The target, a putative endoribonuclease L-PSP from Bacillota: MSIQRIISDKLPKAVGPYSHASYVNGWLYASGQLPIDPVSGNMPATIGDQTHQVFANLKALLAEKGMTFDHVVKTTVFLNDISDFATVNGVYGQYFSQEHYPARSAFQVGKLPLNAGIEIELVAYKEEA

The starting antibody Fv: VH: QVQLQESGPGLVKPSETLSLTCTVSGFSLKDYAMHWVRQAPGKGLEWLGVIFPEGDTLYNTPFTSRLTISVDTSKNQFSLKLSSVTAADTAVYYCARLSIFLDSHWGQGTLVTVSS VL: EIVLTQSPDFQSVTPKEKVTITCRASQSIEEYLHWYQQKPDQSPKLLIKHASELESGIPSRFSGSGSGTDFTLTINSLEAEDAATYYCQQFDSLPYTFGQGTKLEIK

Structure prediction before any mutation:
């Protein structure tokens, strides 16, 4: 019944007062993922490659609780520049089946950390055994 | 062991192209962004550009028309070409692997003098 | 382009003194700043990453602090081998930029 805080060594180090996710009763609340490769510590140059990297990090986080993108209930997409939305949306659609598209908010922010082009957070649910 | 080593001619004539190679070992160029930085004699460090694992490049604004950075992963090498050089391009040139949050690795540097 | 301005440009110092070097950014870079040490004829060496994290193998007399636009490198008890030029470098955005450098010499 307690909230489990998830810190994964497969994700970029959490630099600050946060966990990679909170988990309670089958619900996973992910911190926003930046497009940082956890192995090299680099951020890809283009918005499309950054979006792929964000999804790679979200996939690793979901896997900490045996979840896939089919368990995602809601995403929130933070964009540094709304003019990138068509490109981001094209990549985004590759990670979800049409039958299981999660609810989504997407909007431009003032600035993202490290001048990243994109950050995505999500909420996922998987029934516990 | 991560190692980086610059090589190339130490003397280049004005208006010609400065060409340098960085040979790396201990890691794969397919996995890391690689950088060039230079330092004119008695001056500070100046970032020139980066090549990403995917092949994309980004150059510092003053150099966008003259600079080319490329990679040959089969040789564990990446290179710098700077066209139309002048005396202002005389510097020690460093290749570097710079991670955002992890570590940094620098070559020993190579002096290139632009002189007739 | 983000301009980093260091102060002082030069300082002559006595061993065992506390030394403070500042770096000011032309706009907020949050905490995305590194400090480098460079000795004559050597490549730069990372000292402090992410404003305040001491790099592995660097003596604990070195420390960093600050956020936003104002950053400080402190050498709490200077040793003779600390005579070098020190650079701040921002990694908030490309192009990466360096401060102009602060040269420390031993009196």
């Amino acid at each position: 019944m307690s909230i489990q805080r998830i810190i994964s060594d497969k994700l970029p180090k959490a630099v600050g007062p946060y966990s990679h996710a909170s988990y309670v009763n089958g619900w996973l609340y992910a911190s926003g993922q930046l497009p940082i490769d956890p192995v090299s510590g680099n951020m890809p140059a283009t918005i499309g490659d950054q979006t792929h990297q964000v999804f790679a990090n979200l996939k690793a986080l979901l896997a900490e609780k045996g979840m896939t993108f089919d368990h995602v209930v809601k995403t929130t997409v933070f964009l540094n520049d709304i003019s990138d939305f068509a490109t981001v949306n094209g990549v985004y659609g590759q990670y979800f089946s049409q039958e299981h598209y999660p609810a989504r908010s997407a909007f431009q922010v003032g600035k993202l950390p490290l001048n990243a082009g994109i950050e995505i957070e999500l909420v996922a649910y998987k029934e516990e055994a | 062991q991560v190692q980086l080593q610059e090589s190339g001619p130490g003397l280049v004539k004005p208006s010609e192209t400065l060409s340098l190679t960085c040979t790396v070992s201990g890691f794969s160029l397919k996995d890391y962004a690689m950088h060039w930085v230079r330092q004119a004699p008695g001056k500070g460090l100046e970032w020139l550009g980066v090549i990403f694992p995917e092949g994309d490049t980004l150059y510092n604004t003053p150099f966008t028309s003259r600079l080319t950075i490329s990679v040959d992963t089969s040789k564990n090498q990446f290179s710098l070409k700077l066209s139309s050089v002048t005396a202002a391009d005389t510097a020690v040139y460093y290749c570097a692997r710079l991670s955002i949050f992890l570590d940094s690795h620098w070559g020993q540097g190579t002096l290139v003098t632009v002189s007739s | 382009e983000i301009v980093l301005t260091q102060s002082p440009d030069f300082q002559s110092v006595t061993p065992k003194e506390k030394v403070t070097i500042t770096c000011r950014a032309s706009q907020s870079i949050e905490e995305y700043l590194h400090w480098y040490q460079q000795k004559p004829d050597q490549s730069p060496k990372l000292l402090i990453k992410h404003a305040s994290e001491l790099e592995s193998g660097i003596p604990s007399r070195f420390s960093g602090s600050g956020s936003g636009t104002d950053f400080t490198l402190t050498i709490n008890s200077l040793e003779a081998e600390d005579a070098a030029t020190y650079y701040c470098q921002q990694f908030d955005s490309l192009p990466y930029t360096f401060g102009q450098g602060t040269k420390l010499e031993i009196k």

The site lay almost entirely on target loops. In the starting model, the heavy chain followed the stretch from Ser40 to Ala45, often hydrogen bonding through backbone atoms, and brought H:Glu54 and H:Asp56 near the like charge of Asp49, on a helix. The light chain covered Val15 and a second loop, from Lys111 to Asn115, where Leu114 was surrounded by hydrophobic side chains from both antibody chains.

The prefixes H: and L: mark heavy- and light-chain residues, numbered sequentially along each chain; target residues have no prefix. All structures and outcomes here are predictions from a structural model, plausible but not verified by experiment. Each design was made from the best sequence so far, called the parent sequence, and compared with it.

## Design 1: H:Phe101Leu

H:Phe101Leu, in CDR-H3, was predicted to be tolerated, with no gain. The phenylalanine had rested against Leu114, whereas the leucine only grazed Val15. The ring seemed dispensable in this setting, perhaps because other side chains still covered Leu114. The parent sequence stayed as it was.

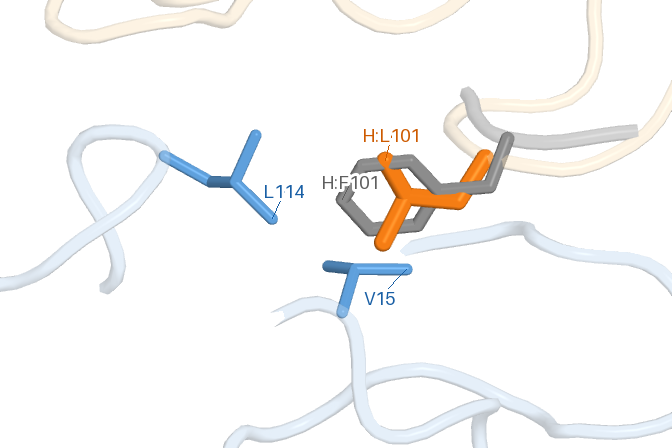
H:Phe101Leu beside Val15 and Leu114, with the old side chain in gray, the new one in orange and target residues in blue. Dashes in these pictures mark polar contacts in a single prediction; only those that persist from model to model count as bonds in the text.

## Design 2: H:Leu102Tyr

Predicted affinity fell with H:Leu102Tyr, one residue further along CDR-H3. The leucine had made only glancing contact with Val39, Ser40 and Gly41. Tyrosine lay against Pro38, Ser40 and Gly41 and hydrogen bonded to the Pro38 backbone. These added contacts did not explain the decline, although the bulky ring may have been awkward to accommodate. Leucine was retained.

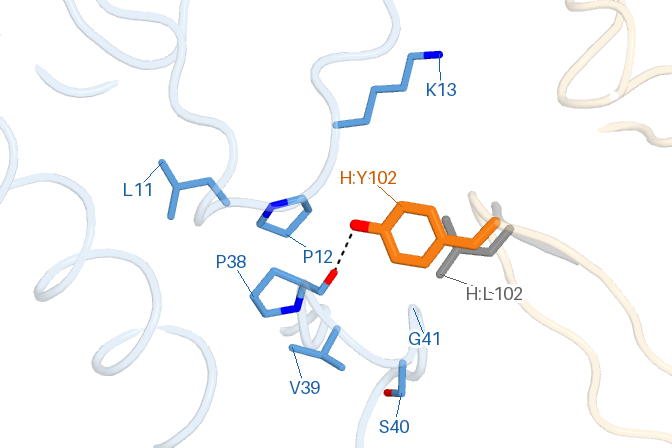
H:Leu102Tyr with target residues Leu11 to Lys13 and Pro38 to Gly41.

## Design 3: H:Phe52Trp + L:Phe91Val

Together, H:Phe52Trp + L:Phe91Val left predicted binding about the same. In CDR-H2, tryptophan extended the packing from Ala45 to Pro44 and donated a hydrogen bond to the Met43 backbone. In CDR-L3, the short valine scarcely reached Leu114, which phenylalanine had covered.

Elsewhere, H:Asp56 was no longer close to Asp49, but H:Ile100 lost its backbone bond with Gly41 and L:Tyr32 came off Pro113. Gains and losses may have cancelled, and neither change was kept.

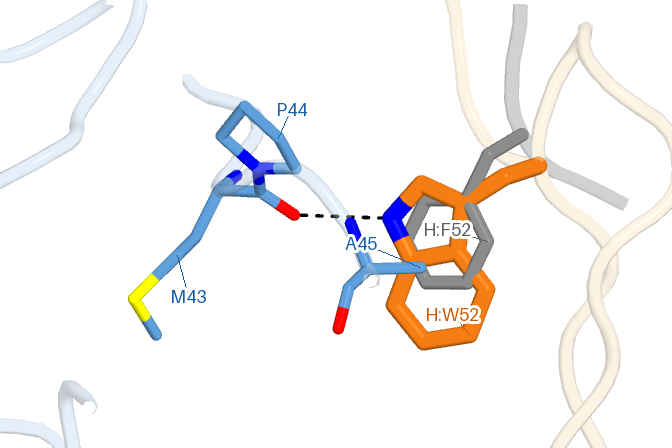
H:Phe52Trp alongside Met43, Pro44 and Ala45.

## Design 4: H:Asp31Ala + L:Tyr32Asp

The pair H:Asp31Ala + L:Tyr32Asp was predicted to be severely damaging and was dropped. In the parent sequence, H:Asp31 of CDR-H1 only brushed Ser40 and Asn42, while L:Tyr32 of CDR-L1 lay across Pro113 and Leu114. The variant could not be placed reliably on the target, so there were no new contacts to read. The lost ring was the likelier cause, though this design alone could not separate the two changes.

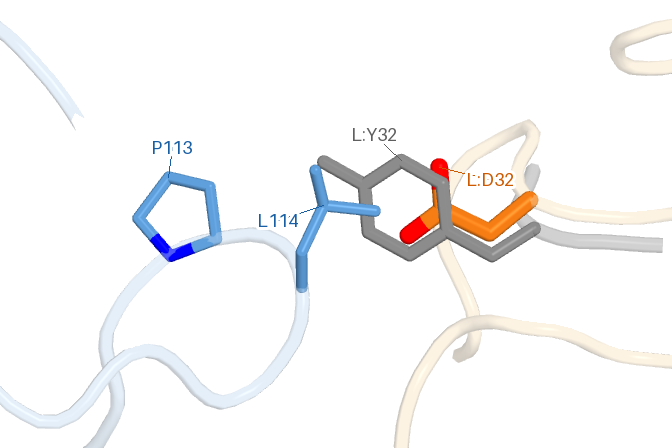
L:Tyr32Asp with Pro113 and Leu114.

## Design 5: L:Tyr32Asp

On its own, L:Tyr32Asp gave a far poorer predicted binder, again with no trustworthy binding orientation. This change was therefore sufficient for a loss of the kind seen in the pair. Pro113 and Leu114 offer a nonpolar surface, and a short carboxylate would probably cover little of it while paying to shed its water. The parent sequence kept its tyrosine.

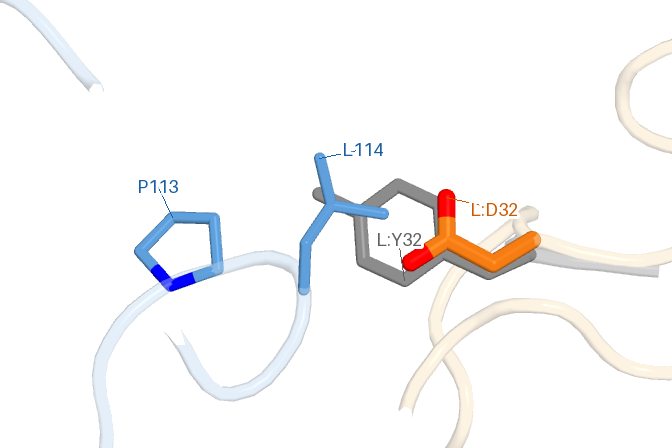
L:Tyr32Asp near Pro113 and Leu114, with the variant superimposed on the earlier design's pose.

## Design 6: H:Ala33Asn

H:Ala33Asn, in CDR-H1, was predicted to improve binding. Alanine had engaged Asn42 through a hydrogen bond from its own backbone. Asparagine instead packed against Asn42 and hydrogen bonded to the Met43 backbone, and the close approach of H:Asp56 to Asp49 disappeared. A neutral amide plausibly suited the exposed main chain of this loop, and reduced repulsion may also have helped. This design became the parent sequence.

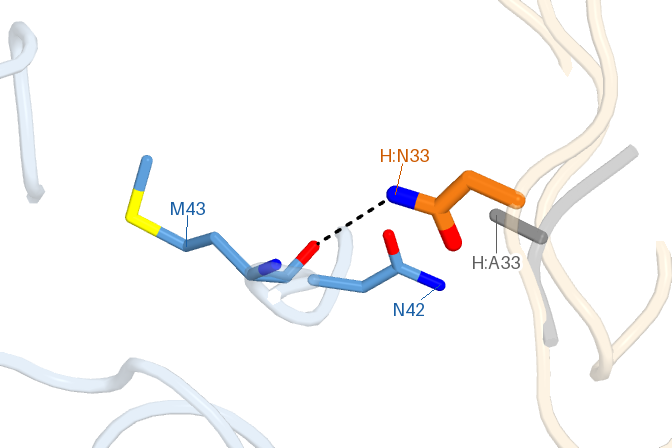
H:Ala33Asn next to Asn42 and Met43.

## Design 7: L:His50Trp

Predicted affinity held steady with L:His50Trp, in CDR-L2. The histidine by now made only marginal contact with Val15, and the larger indole settled against it. The backbone of H:Asp31 also gained a hydrogen bond to Ser40. The extra contact brought no evident benefit, suggesting that fuller coverage of Val15 mattered little, and the change was set aside.

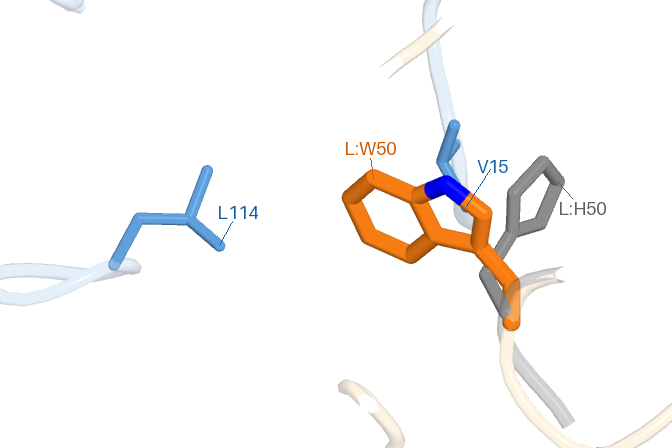
L:His50Trp with Val15 and Leu114.

## Design 8: H:Asp31Tyr

The CDR-H1 change H:Asp31Tyr was predicted to be neutral and was not adopted. Aspartate had skimmed Ser40 and Asn42, and the tyrosine hydrogen bonded to Ser40 through its own backbone. Such a bond needs no aromatic ring, and aspartate had made it in the previous design, so the side chain here seemed to contribute little.

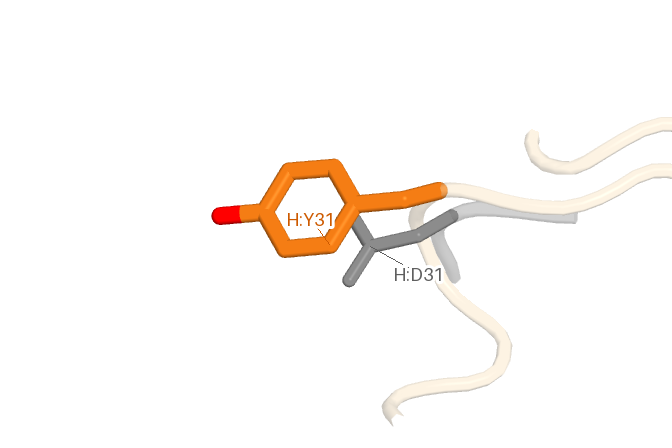
H:Asp31Tyr, with no target residue near enough to be drawn.

## Design 9: L:Phe91Arg

L:Phe91Arg was predicted to impair binding. Arginine kept only a trace of the ring's contact with Leu114, and the disturbance spread: L:Tyr32 left Pro113, H:Leu102 left Gly41, and H:Ser99 lost its hydrogen bond to the Ser40 backbone. A flexible, charged side chain probably fitted poorly in the hydrophobic cluster around Leu114 and shifted how both chains sat. Phenylalanine stayed.

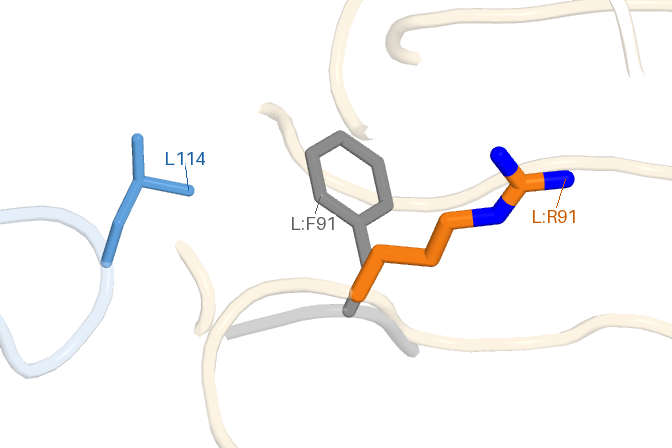
L:Phe91Arg and the target's Leu114.

## Design 10: H:Phe52Tyr + L:Tyr32Phe

With H:Phe52Tyr + L:Tyr32Phe, predicted affinity rose, and both changes entered the parent sequence. The heavy-chain ring still lay on Pro44 and Ala45, and the light-chain ring on Pro113 and Leu114, so the contacts did not account for the gain. One ring had acquired a hydroxyl and the other had shed one, and neither change could be credited alone. The result did suggest that the hydroxyl of L:Tyr32 was dispensable and that the trouble with aspartate lay in the missing ring or the added charge.

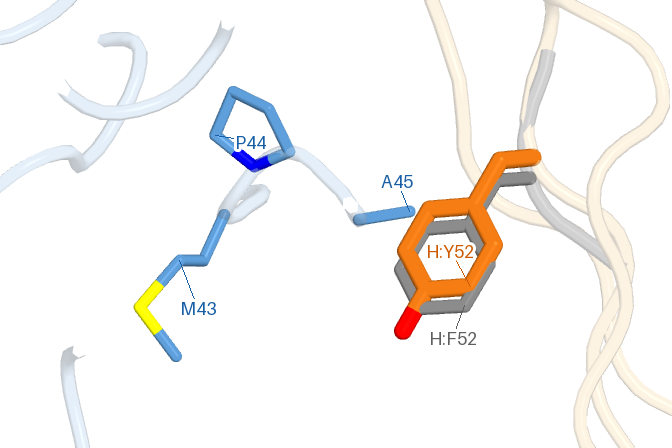
H:Phe52Tyr beside Met43, Pro44 and Ala45.

## Design 11: H:Ile100Leu

H:Ile100Leu, in CDR-H3, was predicted to boost binding. The main-chain hydrogen bond with Gly41 survived, while the side chain exchanged its packing on Leu114 for packing on Ile36. Neighbouring H:Ser99 also closed onto Gly41. Moving the branch point one carbon outward may have let CDR-H3 sit more snugly, with Leu114 still covered by aromatic rings. The leucine was carried forward.

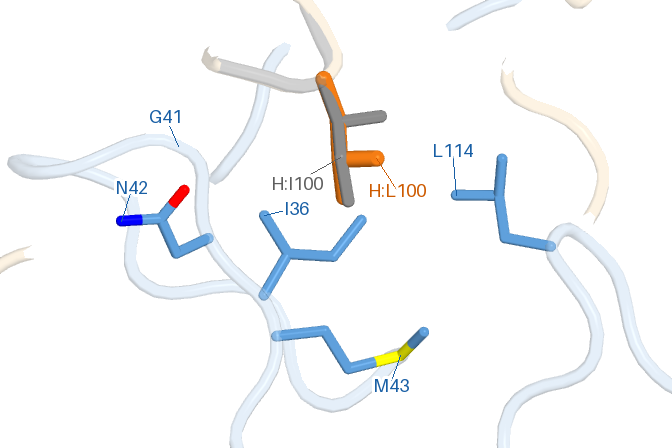
H:Ile100Leu among Ile36, Gly41, Asn42, Met43 and Leu114.

## Design 12: H:Tyr52Val + L:Glu30Lys

Predicted affinity fell sharply with H:Tyr52Val + L:Glu30Lys, and no dependable model of the complex emerged. H:Tyr52 had covered Pro44 and Ala45, which a valine would struggle to reach. L:Glu30, in CDR-L1, had only grazed Pro113, but reversing its charge could have been unfavorable near the loop bearing Lys111. Either change or both might have been responsible, and both were discarded.

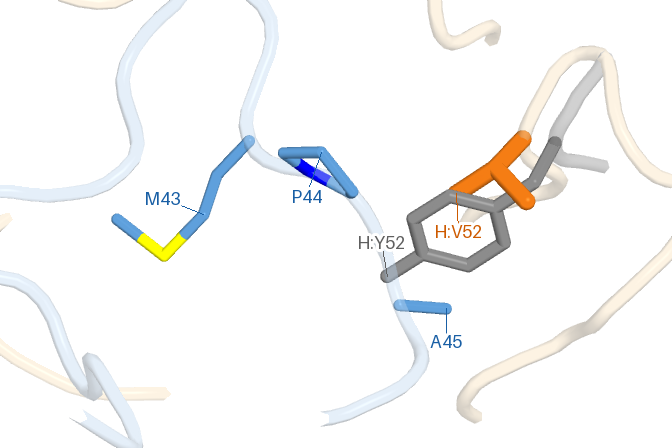
H:Tyr52Val with Met43, Pro44 and Ala45.

## Design 13: H:Asp31Arg + H:Phe101Tyr

H:Asp31Arg + H:Phe101Tyr was predicted to be tolerated, without advantage. Where aspartate had hardly engaged the target, arginine lay along Asp37 and Val39, formed a salt bridge with Asp37 and bonded to Ser40 through its backbone. Tyrosine kept the phenylalanine's contacts, by now Val15, Ile36 and Leu114, and H:Leu100 added Gly41 and Asn42. The richer interface did not explain the flat result; possibly the cost of ordering and desolvating the arginine offset it. The parent sequence was unchanged.

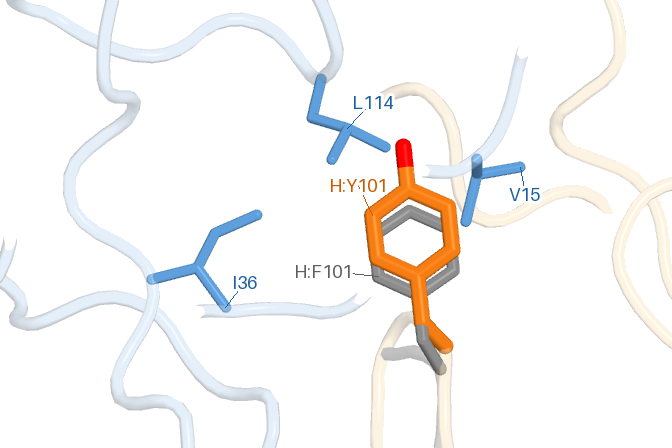
H:Phe101Tyr with Val15, Ile36 and Leu114.

## Design 14: L:Asp92Ser

L:Asp92Ser, in CDR-L3, was predicted to diminish binding. Aspartate had formed a salt bridge with Lys111, and its backbone had hydrogen bonded to Asn115. Serine lost both, remaining only loosely in touch with Lys111, Leu114 and Asn115. The charge pair probably helped hold CDR-L3 against this loop, and the aspartate was kept.

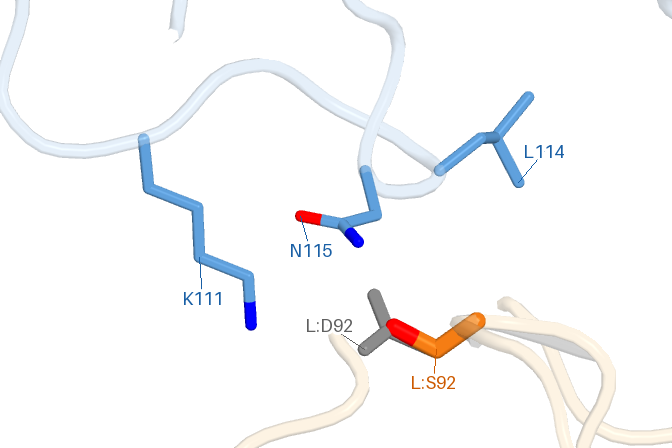
L:Asp92Ser near Lys111, Leu114 and Asn115.

## Design 15: H:Asn33Ser + L:Asp92His

Combining H:Asn33Ser + L:Asp92His produced a much poorer predicted binder, whose position on the target was too uncertain to interpret. The changes removed the amide that had engaged Asn42 and Met43 and the carboxylate that had paired with Lys111. Disturbing contacts on both main target loops at once may explain the size of the loss, though each change's share was unknown. Neither was retained.

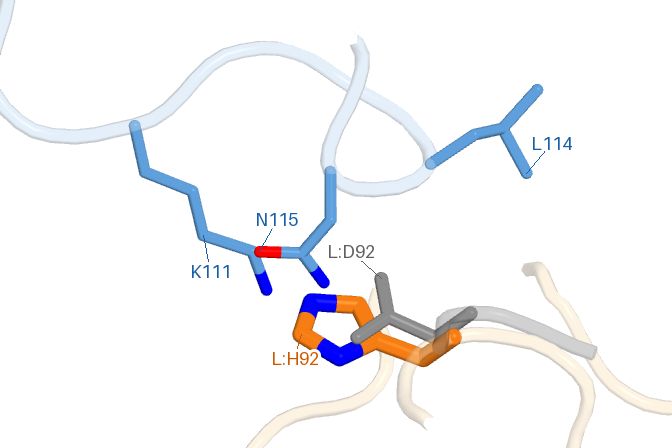
L:Asp92His with Lys111, Leu114 and Asn115, the variant overlaid on the earlier design's pose.

## Design 16: L:Tyr96Trp

L:Tyr96Trp made no appreciable difference to predicted binding. Neither ring at this CDR-L3 position touched the target consistently. Nearby, L:Ser93 traded packing against Asn115 for a hydrogen bond to it, and H:Ser99 lost its bond to the Ser40 backbone. These indirect shifts apparently amounted to little, and tyrosine remained.

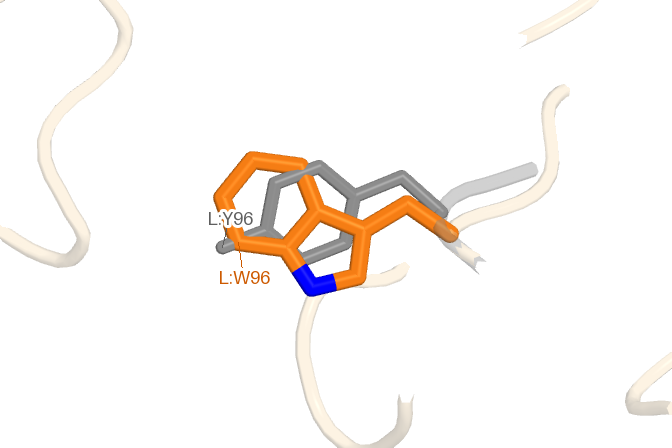
L:Tyr96Trp, with no target residue within drawing distance.

## Design 17: H:Pro53Ala + L:Phe91Ile

H:Pro53Ala + L:Phe91Ile was predicted to be damaging and was not carried forward. Neither proline nor alanine at the CDR-H2 position had a stable target contact, while isoleucine largely gave up the phenylalanine's packing on Leu114. H:Glu54 gained contact with Pro44 and a hydrogen bond to the Ala45 backbone, but H:Leu100 moved from Ile36 to Met43 and H:Ser99 came off Gly41. The missing ring, a CDR-H2 loosened by losing its proline, or both could have caused the decline.

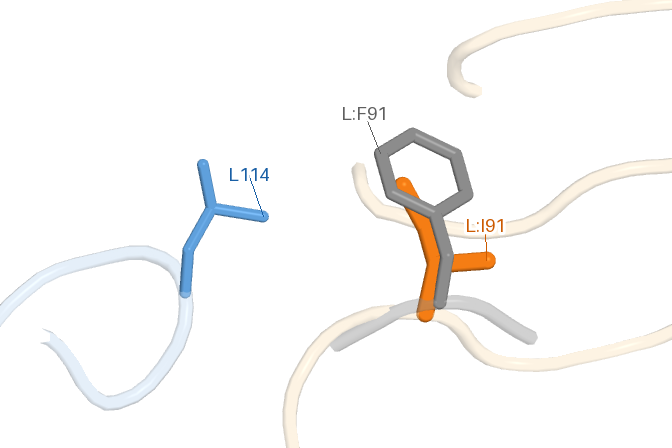
L:Phe91Ile beside Leu114.

## The final sequence and what the target wants

The best design overall was design 11: VH: QVQLQESGPGLVKPSETLSLTCTVSGFSLKDYNMHWVRQAPGKGLEWLGVIYPEGDTLYNTPFTSRLTISVDTSKNQFSLKLSSVTAADTAVYYCARLSLFLDSHWGQGTLVTVSS VL: EIVLTQSPDFQSVTPKEKVTITCRASQSIEEFLHWYQQKPDQSPKLLIKHASELESGIPSRFSGSGSGTDFTLTINSLEAEDAATYYCQQFDSLPYTFGQGTKLEIK

It carried H:Ala33Asn + H:Phe52Tyr + H:Ile100Leu + L:Tyr32Phe and was a far better predicted binder than the starting antibody, with a confidently modelled interface.

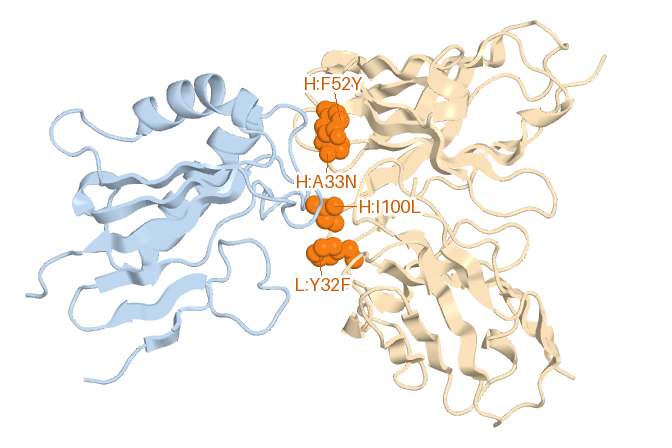
The whole final complex, with the target in pale blue, the antibody in pale orange and side chains that differ from the start as orange spheres.

Around Pro113 and Leu114, the predictions favored aromatic cover from L:Phe32 and L:Phe91, flanked by an acidic L:Asp92 paired with Lys111. Along Ile36 to Ala45, they favored an amide at H:Asn33 to meet the target backbone, leucine over isoleucine at H:Leu100 to reach Ile36 while bonding with Gly41, and probably a ring such as H:Tyr52 over Pro44 and Ala45. H:Phe101 spanned Val15, Ile36 and Leu114, but appeared to accept other largely hydrophobic side chains. The final model also paired L:Glu53 with Lys13 and left H:Glu54 near Asp49, though neither position was varied.

The predictions argued against putting charge in place of the light-chain rings on Leu114, removing the partner of Lys111, or enlarging H:Leu102 to tyrosine. Smaller aliphatic replacements for L:Phe91, tried only alongside other changes, lost packing and never accompanied a gain. Larger side chains at H:Asp31, L:His50 and L:Tyr96 brought no predicted benefit, even when they added contacts. The modelled gains came from modest adjustments of shape and hydrogen bonding in residues already at the interface.